User: The target is Protein GrpE from Pseudothermotoga lettingae.

Target sequence: MNENEKPQITEQKENQSALDQLIKEKHELLEHLRQLKAQFENYKRDSLREKEQVLKNANEYFLVKLIPVLDDMERAFEEVRRSKSYKNFYSGMEIIYKKLWKILNDEGLFKIEPKEKFDPFEHEAVERVETDEKEEYSILKILENGYKFHKKIVKPVKVQVAVRPRGENGAKTE

Starting minibinder: MDREEIFDRLRRAFREALANGDNSAARRLLRSADFLYPDDPEGLELIEELEREFLEYLREPPR

The two are predicted to dock like this:
Amino acid sequence: MNENEKPQITEQKENQSALDQLIKEKHELLEHLRQLKAQFENYKRDSLREKEQVLKNANEYFLVKLIPVLDDMERAFEEVRRSKSYKNFYSGMEIIYKKLWKILNDEGLFKIEPKEKFDPFEHEAVERVETDEKEEYSILKILENGYKFHKKIVKPVKVQVAVRPRGENGAKTE
Amino acid sequence: MDREEIFDRLRRAFREALANGDNSAARRLLRSADFLYPDDPEGLELIEELEREFLEYLREPPR
Repeated sequence: MNENEKPQITEQKENQSALDQLIKEKHELLEHLRQLKAQFENYKRDSLREKEQVLKNANEYFLVKLIPVLDDMERAFEEVRRSKSYKNFYSGMEIIYKKLWKILNDEGLFKIEPKEKFDPFEHEAVERVETDEKEEYSILKILENGYKFHKKIVKPVKVQVAVRPRGENGAKTE
Repeated sequence: MDREEIFDRLRRAFREALANGDNSAARRLLRSADFLYPDDPEGLELIEELEREFLEYLREPPR
């Protein structure tokens, strides 16, 4: 009787002490999680703010590089208006165009080079011509230039593509 | 080049666009495929394949 009550009382005190320790450890963990969450939220907010400032600075840096091109174009327009020499205007515009492209190339923008064969990575087919005169999927005409930024295609070349005629037999054995 | 090679290139370009999160490029590739193969049963099967992949991507895009 007393031996059974004594072990049960001791087990309840030990269980209560273990519960108290678990509650303390839980509160310590929750406090650490709150601190970590706060640190993460601060880092996230600061990182976003820094990213926004970097984007604004990069835009300004690039736009400032374009100002001399705009100045040159304005001078060319004033000069042709006064002089009426469209030959000199054309020559001046070629120089300005090359200057603009140098700025763009230095920033990583390039025209997509012409190719003879359709490649879906670089081209968008927007016209087709049924013909036997060219190899199938040959590019017959460039309709719009394409552009890449470093390795990324930002605008595909819009092309006219040769396909085999389908009117007599859909399959041709070559 | 043959039609199977062009289909394979279209698939690879499309899947690369999805992997990069480039929805605009993926849509352009579908339009290009539809334009090239309007009456081709195998081309229509390709377009349906890519459309199903696009719908799945839109539900669960890569992170």

All structures and outcomes here are a model's predictions, plausible but unconfirmed by measurement.

With this binder as the baseline, what does the mutation R12H do?

Expert: R12H is predicted to be tolerated, with no real change, so the baseline stays. Arg12, in the binder's first helix, rests against the target's Phe121. Histidine finds no lasting partner, and the binder's Ala13 loses its contact with the target's Pro120. Neither contact appears essential in this design.

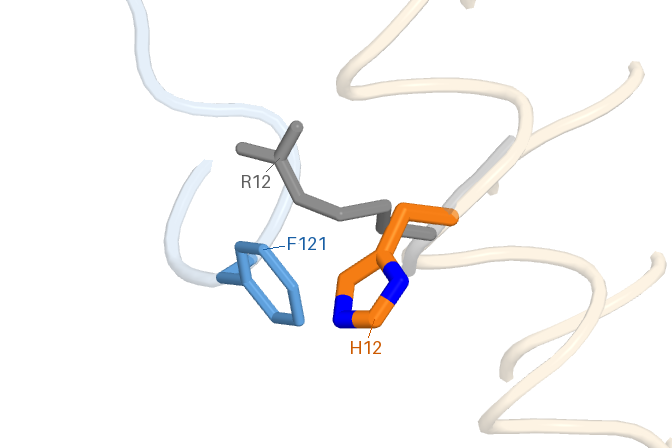
R12H beside the target's Phe121, with the old side chain in gray, the new one in orange and target residues in blue. Here and below, any dashes link polar atoms that lie close in one sampled model; the discussion ignores those that don't recur across predictions.

User: What about R28L?

Expert: This mutant comes out behind in the prediction and is set aside. Arg28, in the binder's second helix, lies against the target's Glu124 and Pro156. With leucine, the model cannot place the binder reliably, so there are no new contacts to read. A bulky, nonpolar side chain may be a poor neighbor for the acidic Glu124.

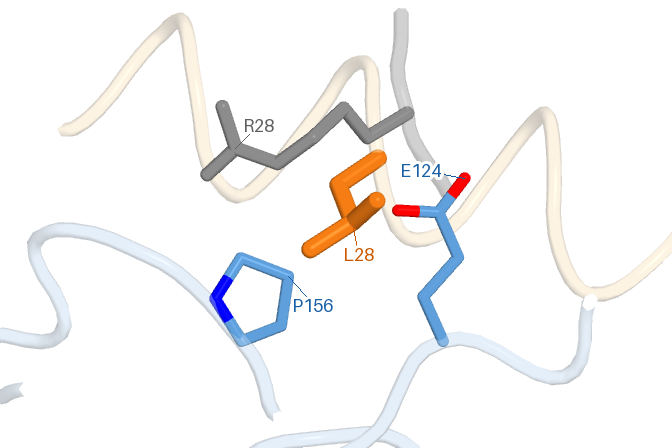
R28L with the target's Glu124 and Pro156.

User: How does F35D fare?

Expert: It is less likely to bind, by the model, and is dropped. Phe35, in the binder's second helix, lies along the target from Ala125 through Val126 and Glu127 to Arg128. The aspartate mutant has no dependable docked position. A carboxylate may be costly to bury against this partly nonpolar stretch, though that leaves open whether the ring itself is needed.

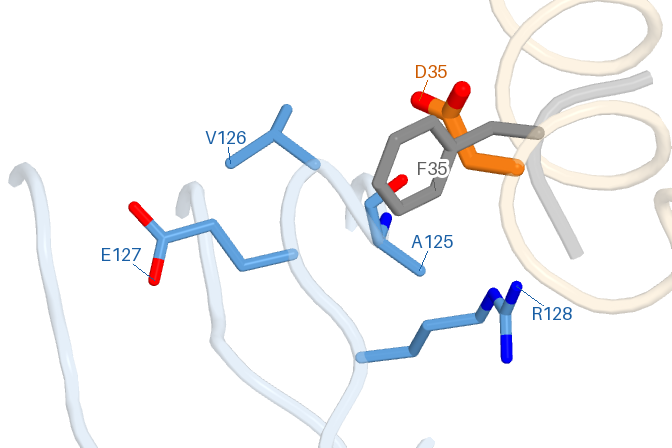
F35D with the target's Ala125, Val126, Glu127 and Arg128.

User: And I6M?

Expert: I6M is predicted to be advantageous and becomes the baseline. Ile6, in the binder's first helix, touches the target's Tyr137, while methionine reaches Phe118 and Pro120 as well. Its longer, flexible chain probably fits better among these nonpolar rings. Elsewhere, the binder's Phe35 gains a backbone hydrogen bond to the target's Arg128, and the binder's Met1 loses one to the target's Glu135.

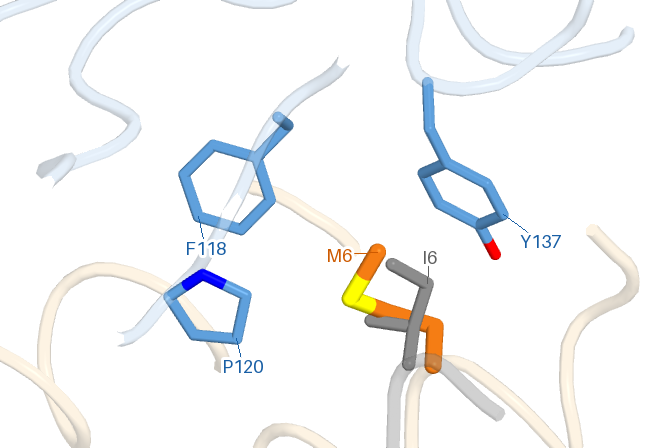
I6M with the target's Phe118, Pro120 and Tyr137.

User: What happens with R28G and L29V together?

Expert: The pair is superior by the score, and both mutations join I6M in the baseline. In the binder's second helix, Arg28 leans on the target's Glu124 and Pro156, and Leu29 on the target's Pro120. Afterward, Gly28 only grazes Glu124 and Val29 only grazes Pro120. These thinner contacts do not explain the gain. Smaller residues might let the helix settle more comfortably, but neither mutation can be credited alone.

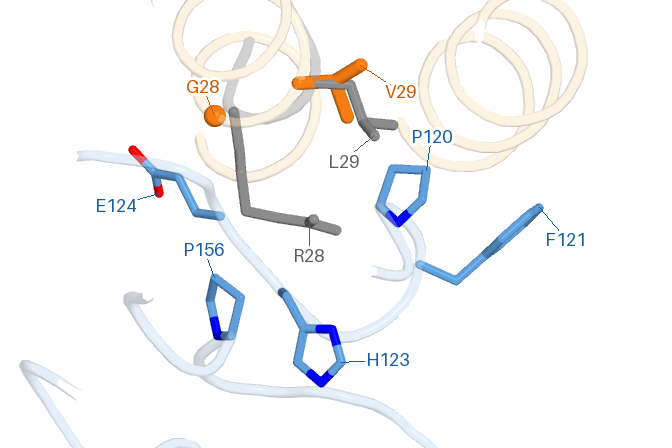
R28G and L29V with the target's Pro120, Phe121, His123, Glu124 and Pro156.

User: What does F35A do?

Expert: F35A comes out ahead in the prediction and is carried forward. In the baseline, the binder's Phe35 covers the target's Ala125 and Val126 and makes a backbone hydrogen bond to Arg128. Alanine keeps only the Val126 contact, while the binder's Arg31 now presses against the target's Glu124. The ring is evidently dispensable here, which suggests that the trouble with F35D lies in the aspartate itself.

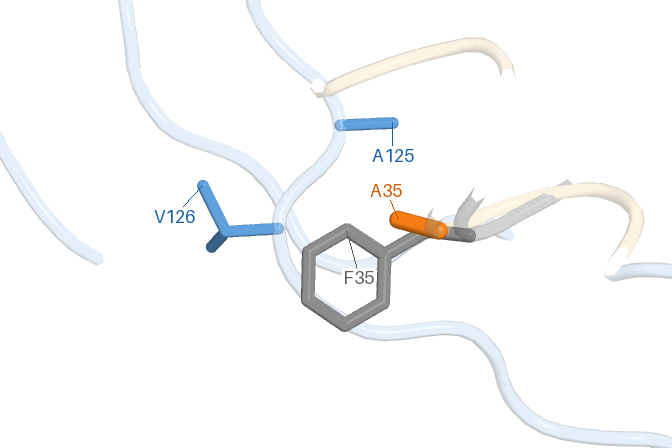
F35A with the target's Ala125 and Val126.

User: How about L36R?

Expert: This mutant is far less likely to bind, by the model, so leucine stays. Leu36, at the end of the binder's second helix, nestles against the target's Phe118, Ala125 and Val161. With arginine, no convincing complex emerges. The likely cause is a long, charged side chain forced into a hydrophobic patch that offers nothing to balance its charge.

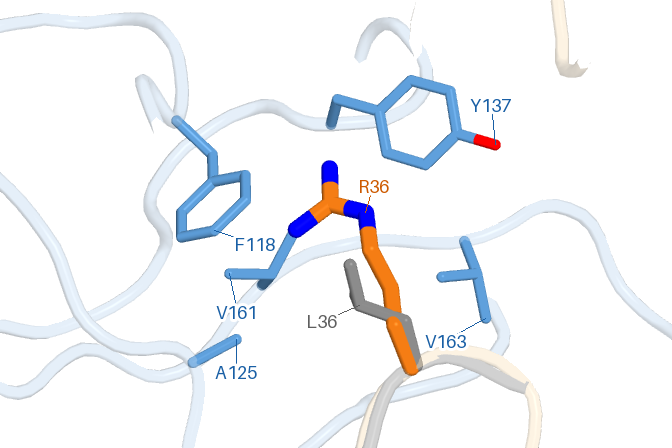
L36R, laid onto the baseline's pose, with the target's Phe118, Ala125, Tyr137, Val161 and Val163.

User: What is the effect of D39G?

Expert: It finishes level with the baseline in the prediction and is not adopted. Asp39, in the loop after the binder's second helix, just brushes the target's Arg166, and glycine has no consistent contact. Although aspartate and arginine carry opposite charges, such a glancing encounter seems to contribute little.

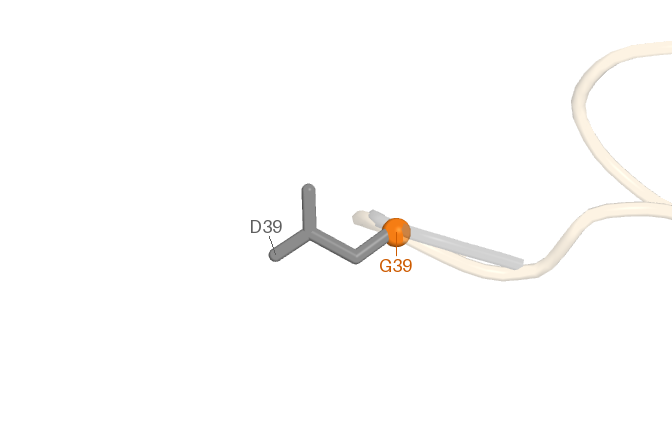
D39G, with no target residue near enough to be drawn.

User: And S32Q combined with P38E?

Expert: The combination is predicted to be severely damaging, and the baseline stands. Ser32, in the binder's second helix, sits against the target's Ala125 and hydrogen-bonds to its backbone, while the binder's loop residue Pro38 rests on the target's Arg128. The model settles on no trustworthy arrangement for the mutant. Glutamine may be too long for serine's close fit, and replacing proline may loosen the loop. Either or both could be responsible.

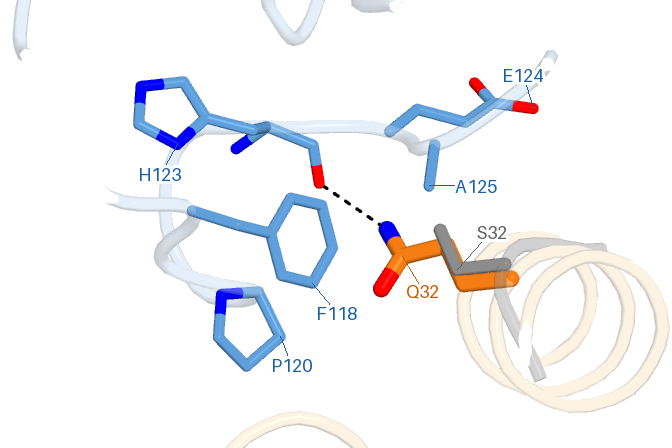
S32Q with the target's Phe118, Pro120, His123, Glu124 and Ala125.

User: What about S32T with A35D?

Expert: This pair is far inferior by the score, and neither mutation is kept. The binder's Thr32 preserves the hydrogen bond to the backbone of the target's Ala125, but its packing moves from Ala125 to Phe118. The binder's Asp35 touches the target's Val126, as alanine does. Nearby, the binder's Arg31 and Leu36 stop packing against the target's Glu124 and Phe118, respectively.

A carboxylate against valine is a plausible culprit, in keeping with F35D. Threonine's extra methyl group might also crowd Leu36 away from Phe118, and this mutant cannot separate the effects.

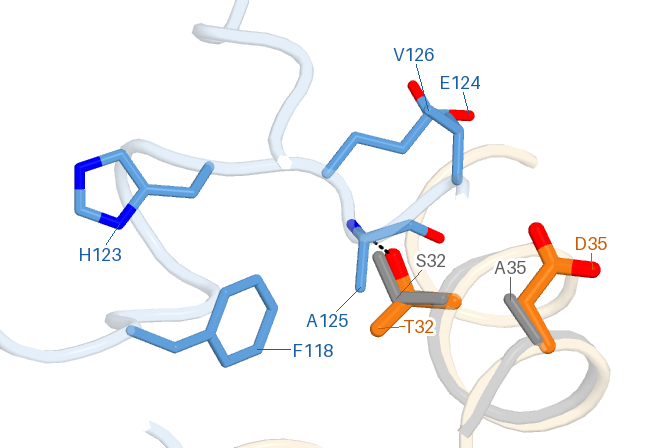
S32T and A35D with the target's Phe118, His123, Glu124, Ala125 and Val126.

User: How does R12M compare?

Expert: By the model, it is about as likely to bind as the baseline, which keeps Arg12. Methionine lies on the target's Phe121 just as arginine does, and the binder's Leu36 picks up a backbone hydrogen bond to the target's Arg128, with no clear benefit. Together with R12H, this suggests that position 12 has little need for arginine's charge.

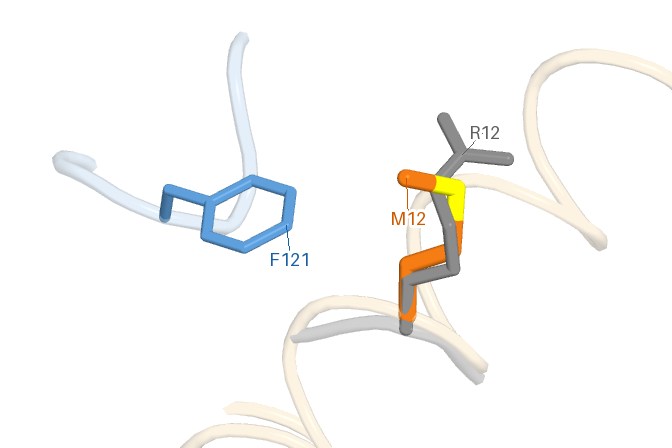
R12M with the target's Phe121.

User: What does E53M change?

Expert: The prediction hardly moves, and the mutation is left out. Position 53 is in the binder's third helix, where neither glutamate nor methionine maintains contact with the target. That probably explains why exchanging a charged side chain for a nonpolar one matters so little.

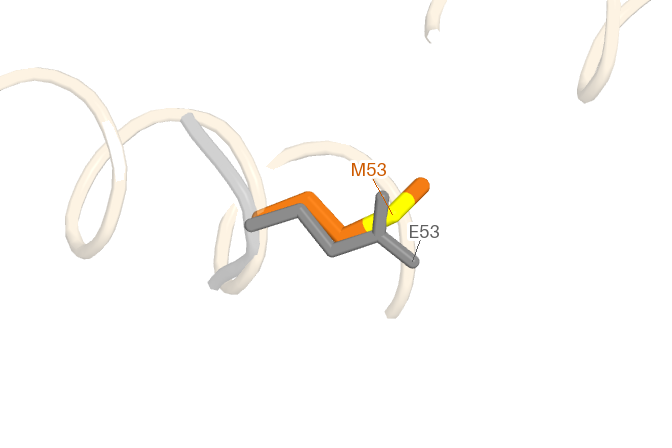
E53M, with no target residue within drawing distance.

User: What happens with M6F and A13S?

Expert: The mutant comes out behind in the prediction, so Met6 and Ala13 remain in the binder's first helix. Phenylalanine keeps methionine's contacts with the target's Phe118 and Tyr137 but misses Pro120. Serine keeps alanine's contacts with the target's Pro120 and Phe121 and adds a hydrogen bond to the Pro120 backbone. The binder's Arg9 also reaches Phe121, while its Leu36 loses Phe118.

A rigid ring may disturb the packing around Phe118, or serine's new bond may not repay the cost of taking its hydroxyl out of water. The blame cannot be assigned to either alone.

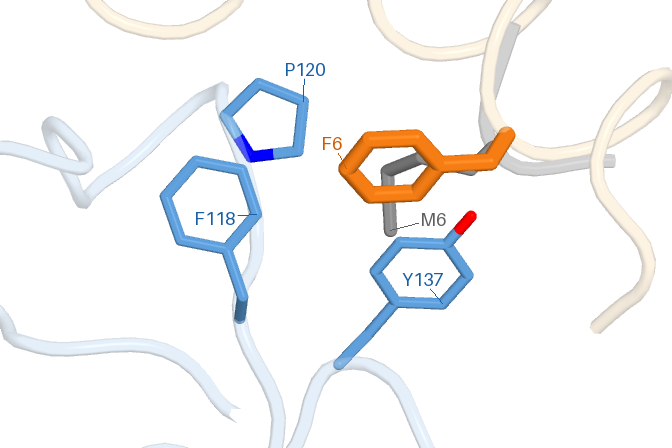
M6F with the target's Phe118, Pro120 and Tyr137.

User: And L10F together with D39S?

Expert: These are predicted to be tolerated, without an advantage, and the baseline is unchanged. Leu10, in the binder's first helix, contacts the target's Pro120, and phenylalanine extends to Phe118 too. Serine gives up the faint touch between the binder's Asp39 and the target's Arg166, while the binder's Arg9 gains contact with the target's Phe121. There seems to be room for a ring at position 10, but the added contacts bring this pair no net gain.

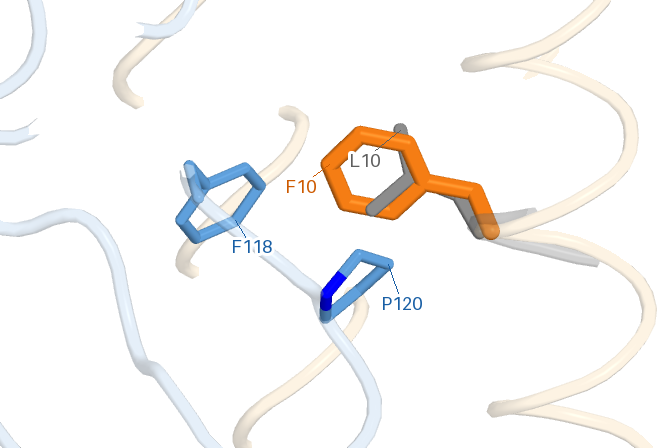
L10F with the target's Phe118 and Pro120.

User: How does M1G fare?

Expert: It is roughly equal by the score and is not carried forward. Met1, at the binder's amino terminus, only skims the target's Tyr137, and glycine makes no sustained contact. This terminal side chain appears to add little to the interface.

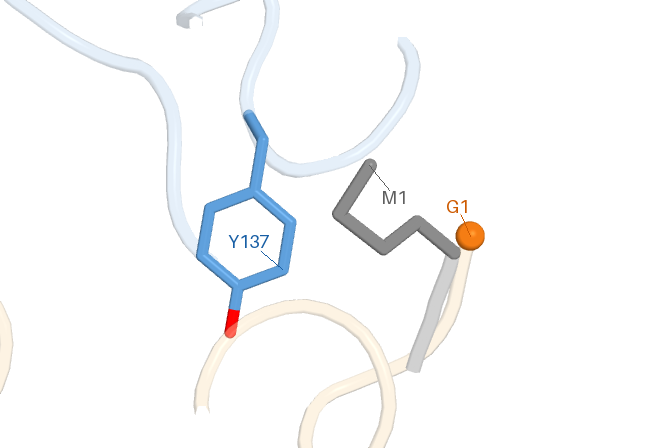
M1G with the target's Tyr137.

User: What about L36M?

Expert: L36M comes out about even in the prediction, so the baseline keeps leucine. Methionine retains the contacts with the target's Phe118 and Ala125 and trades Val161 for Tyr137, while the binder's Met6 slips off the target's Pro120. Set beside L36R, this suggests that the site accepts some variation in shape as long as the side chain is hydrophobic.

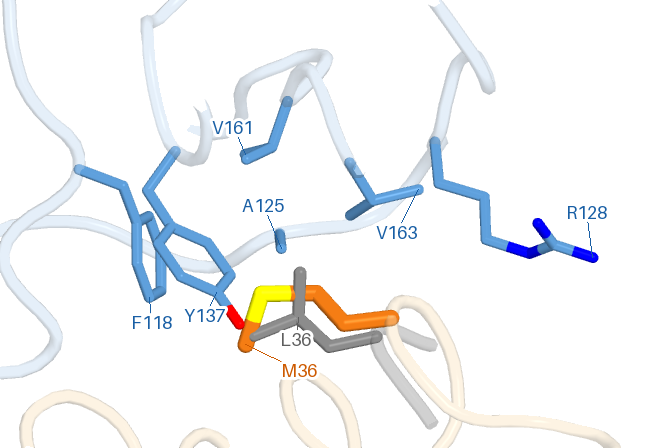
L36M with the target's Phe118, Ala125, Arg128, Tyr137, Val161 and Val163.

User: What is the effect of R31K?

Expert: It is predicted to be tolerated, with no gain, and the baseline holds. Arg31, in the binder's second helix, both lies against the target's Glu124 and forms a salt bridge with it. Lysine keeps the packing without the salt bridge, and the binder's Ala35 gains contact with the target's Ala125. A positive charge near Glu124 may be enough, though no uncharged replacement tests whether even that is required.

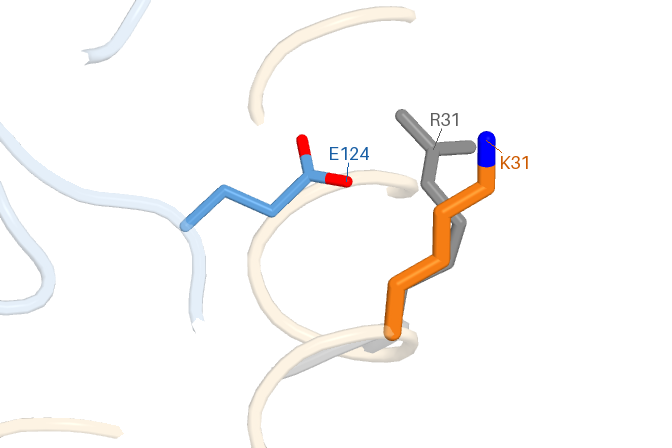
R31K with the target's Glu124.

User: Which design is best overall?

Expert: The best carries I6M, R28G, L29V and F35A. It comes out far ahead of the starting binder in the prediction, and its interface is modelled with confidence.

Final sequence: MDREEMFDRLRRAFREALANGDNSAARGVLRSADALYPDDPEGLELIEELEREFLEYLREPPR

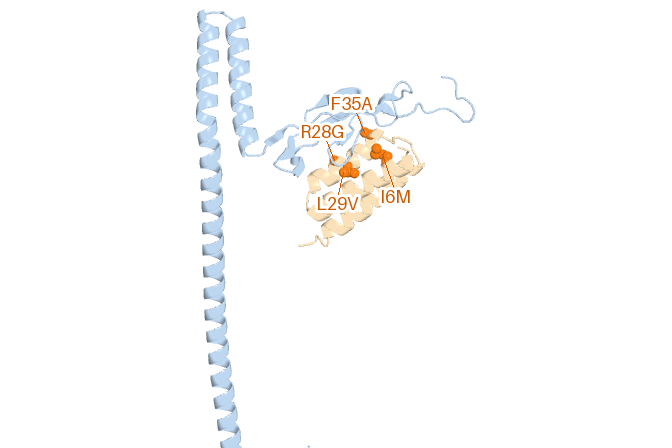
The whole final complex, with the target in pale blue, the binder in pale orange and the side chains that differ from the start as orange spheres.

User: What does this target want from a binder?

Expert: The predictions favor nonpolar side chains over the target's Phe118, Pro120, Ala125, Tyr137 and Val161. On the binder, that means methionine at 6, leucine or methionine at 36, and leucine at 10, where phenylalanine also seems to fit. Along the target's strand at Ala125, they favor small binder residues: serine at 32 to hydrogen-bond with the backbone, and alanine at 35 against the neighboring Val126. Glycine at 28 and valine at 29 are favored as a pair.

Around this center, arginine or lysine at binder position 31 suits the target's Glu124. The binder's Arg9 forms a salt bridge with the target's Asp119, its Ala13 and Glu16 meet the target's Phe121, and its Tyr37 and Pro38 meet the target's Tyr137 and Arg128, respectively, although none of these is varied alone. Binder positions 1, 12, 39 and 53 appear forgiving.

The predictions disfavor charge against the nonpolar surface, especially arginine at binder position 36 and also aspartate at 35, and they disfavor leucine at 28. Enlarging the binder's Ser32, replacing its Pro38 with glutamate, and introducing M6F or A13S all call for caution, though that evidence comes only from paired mutations.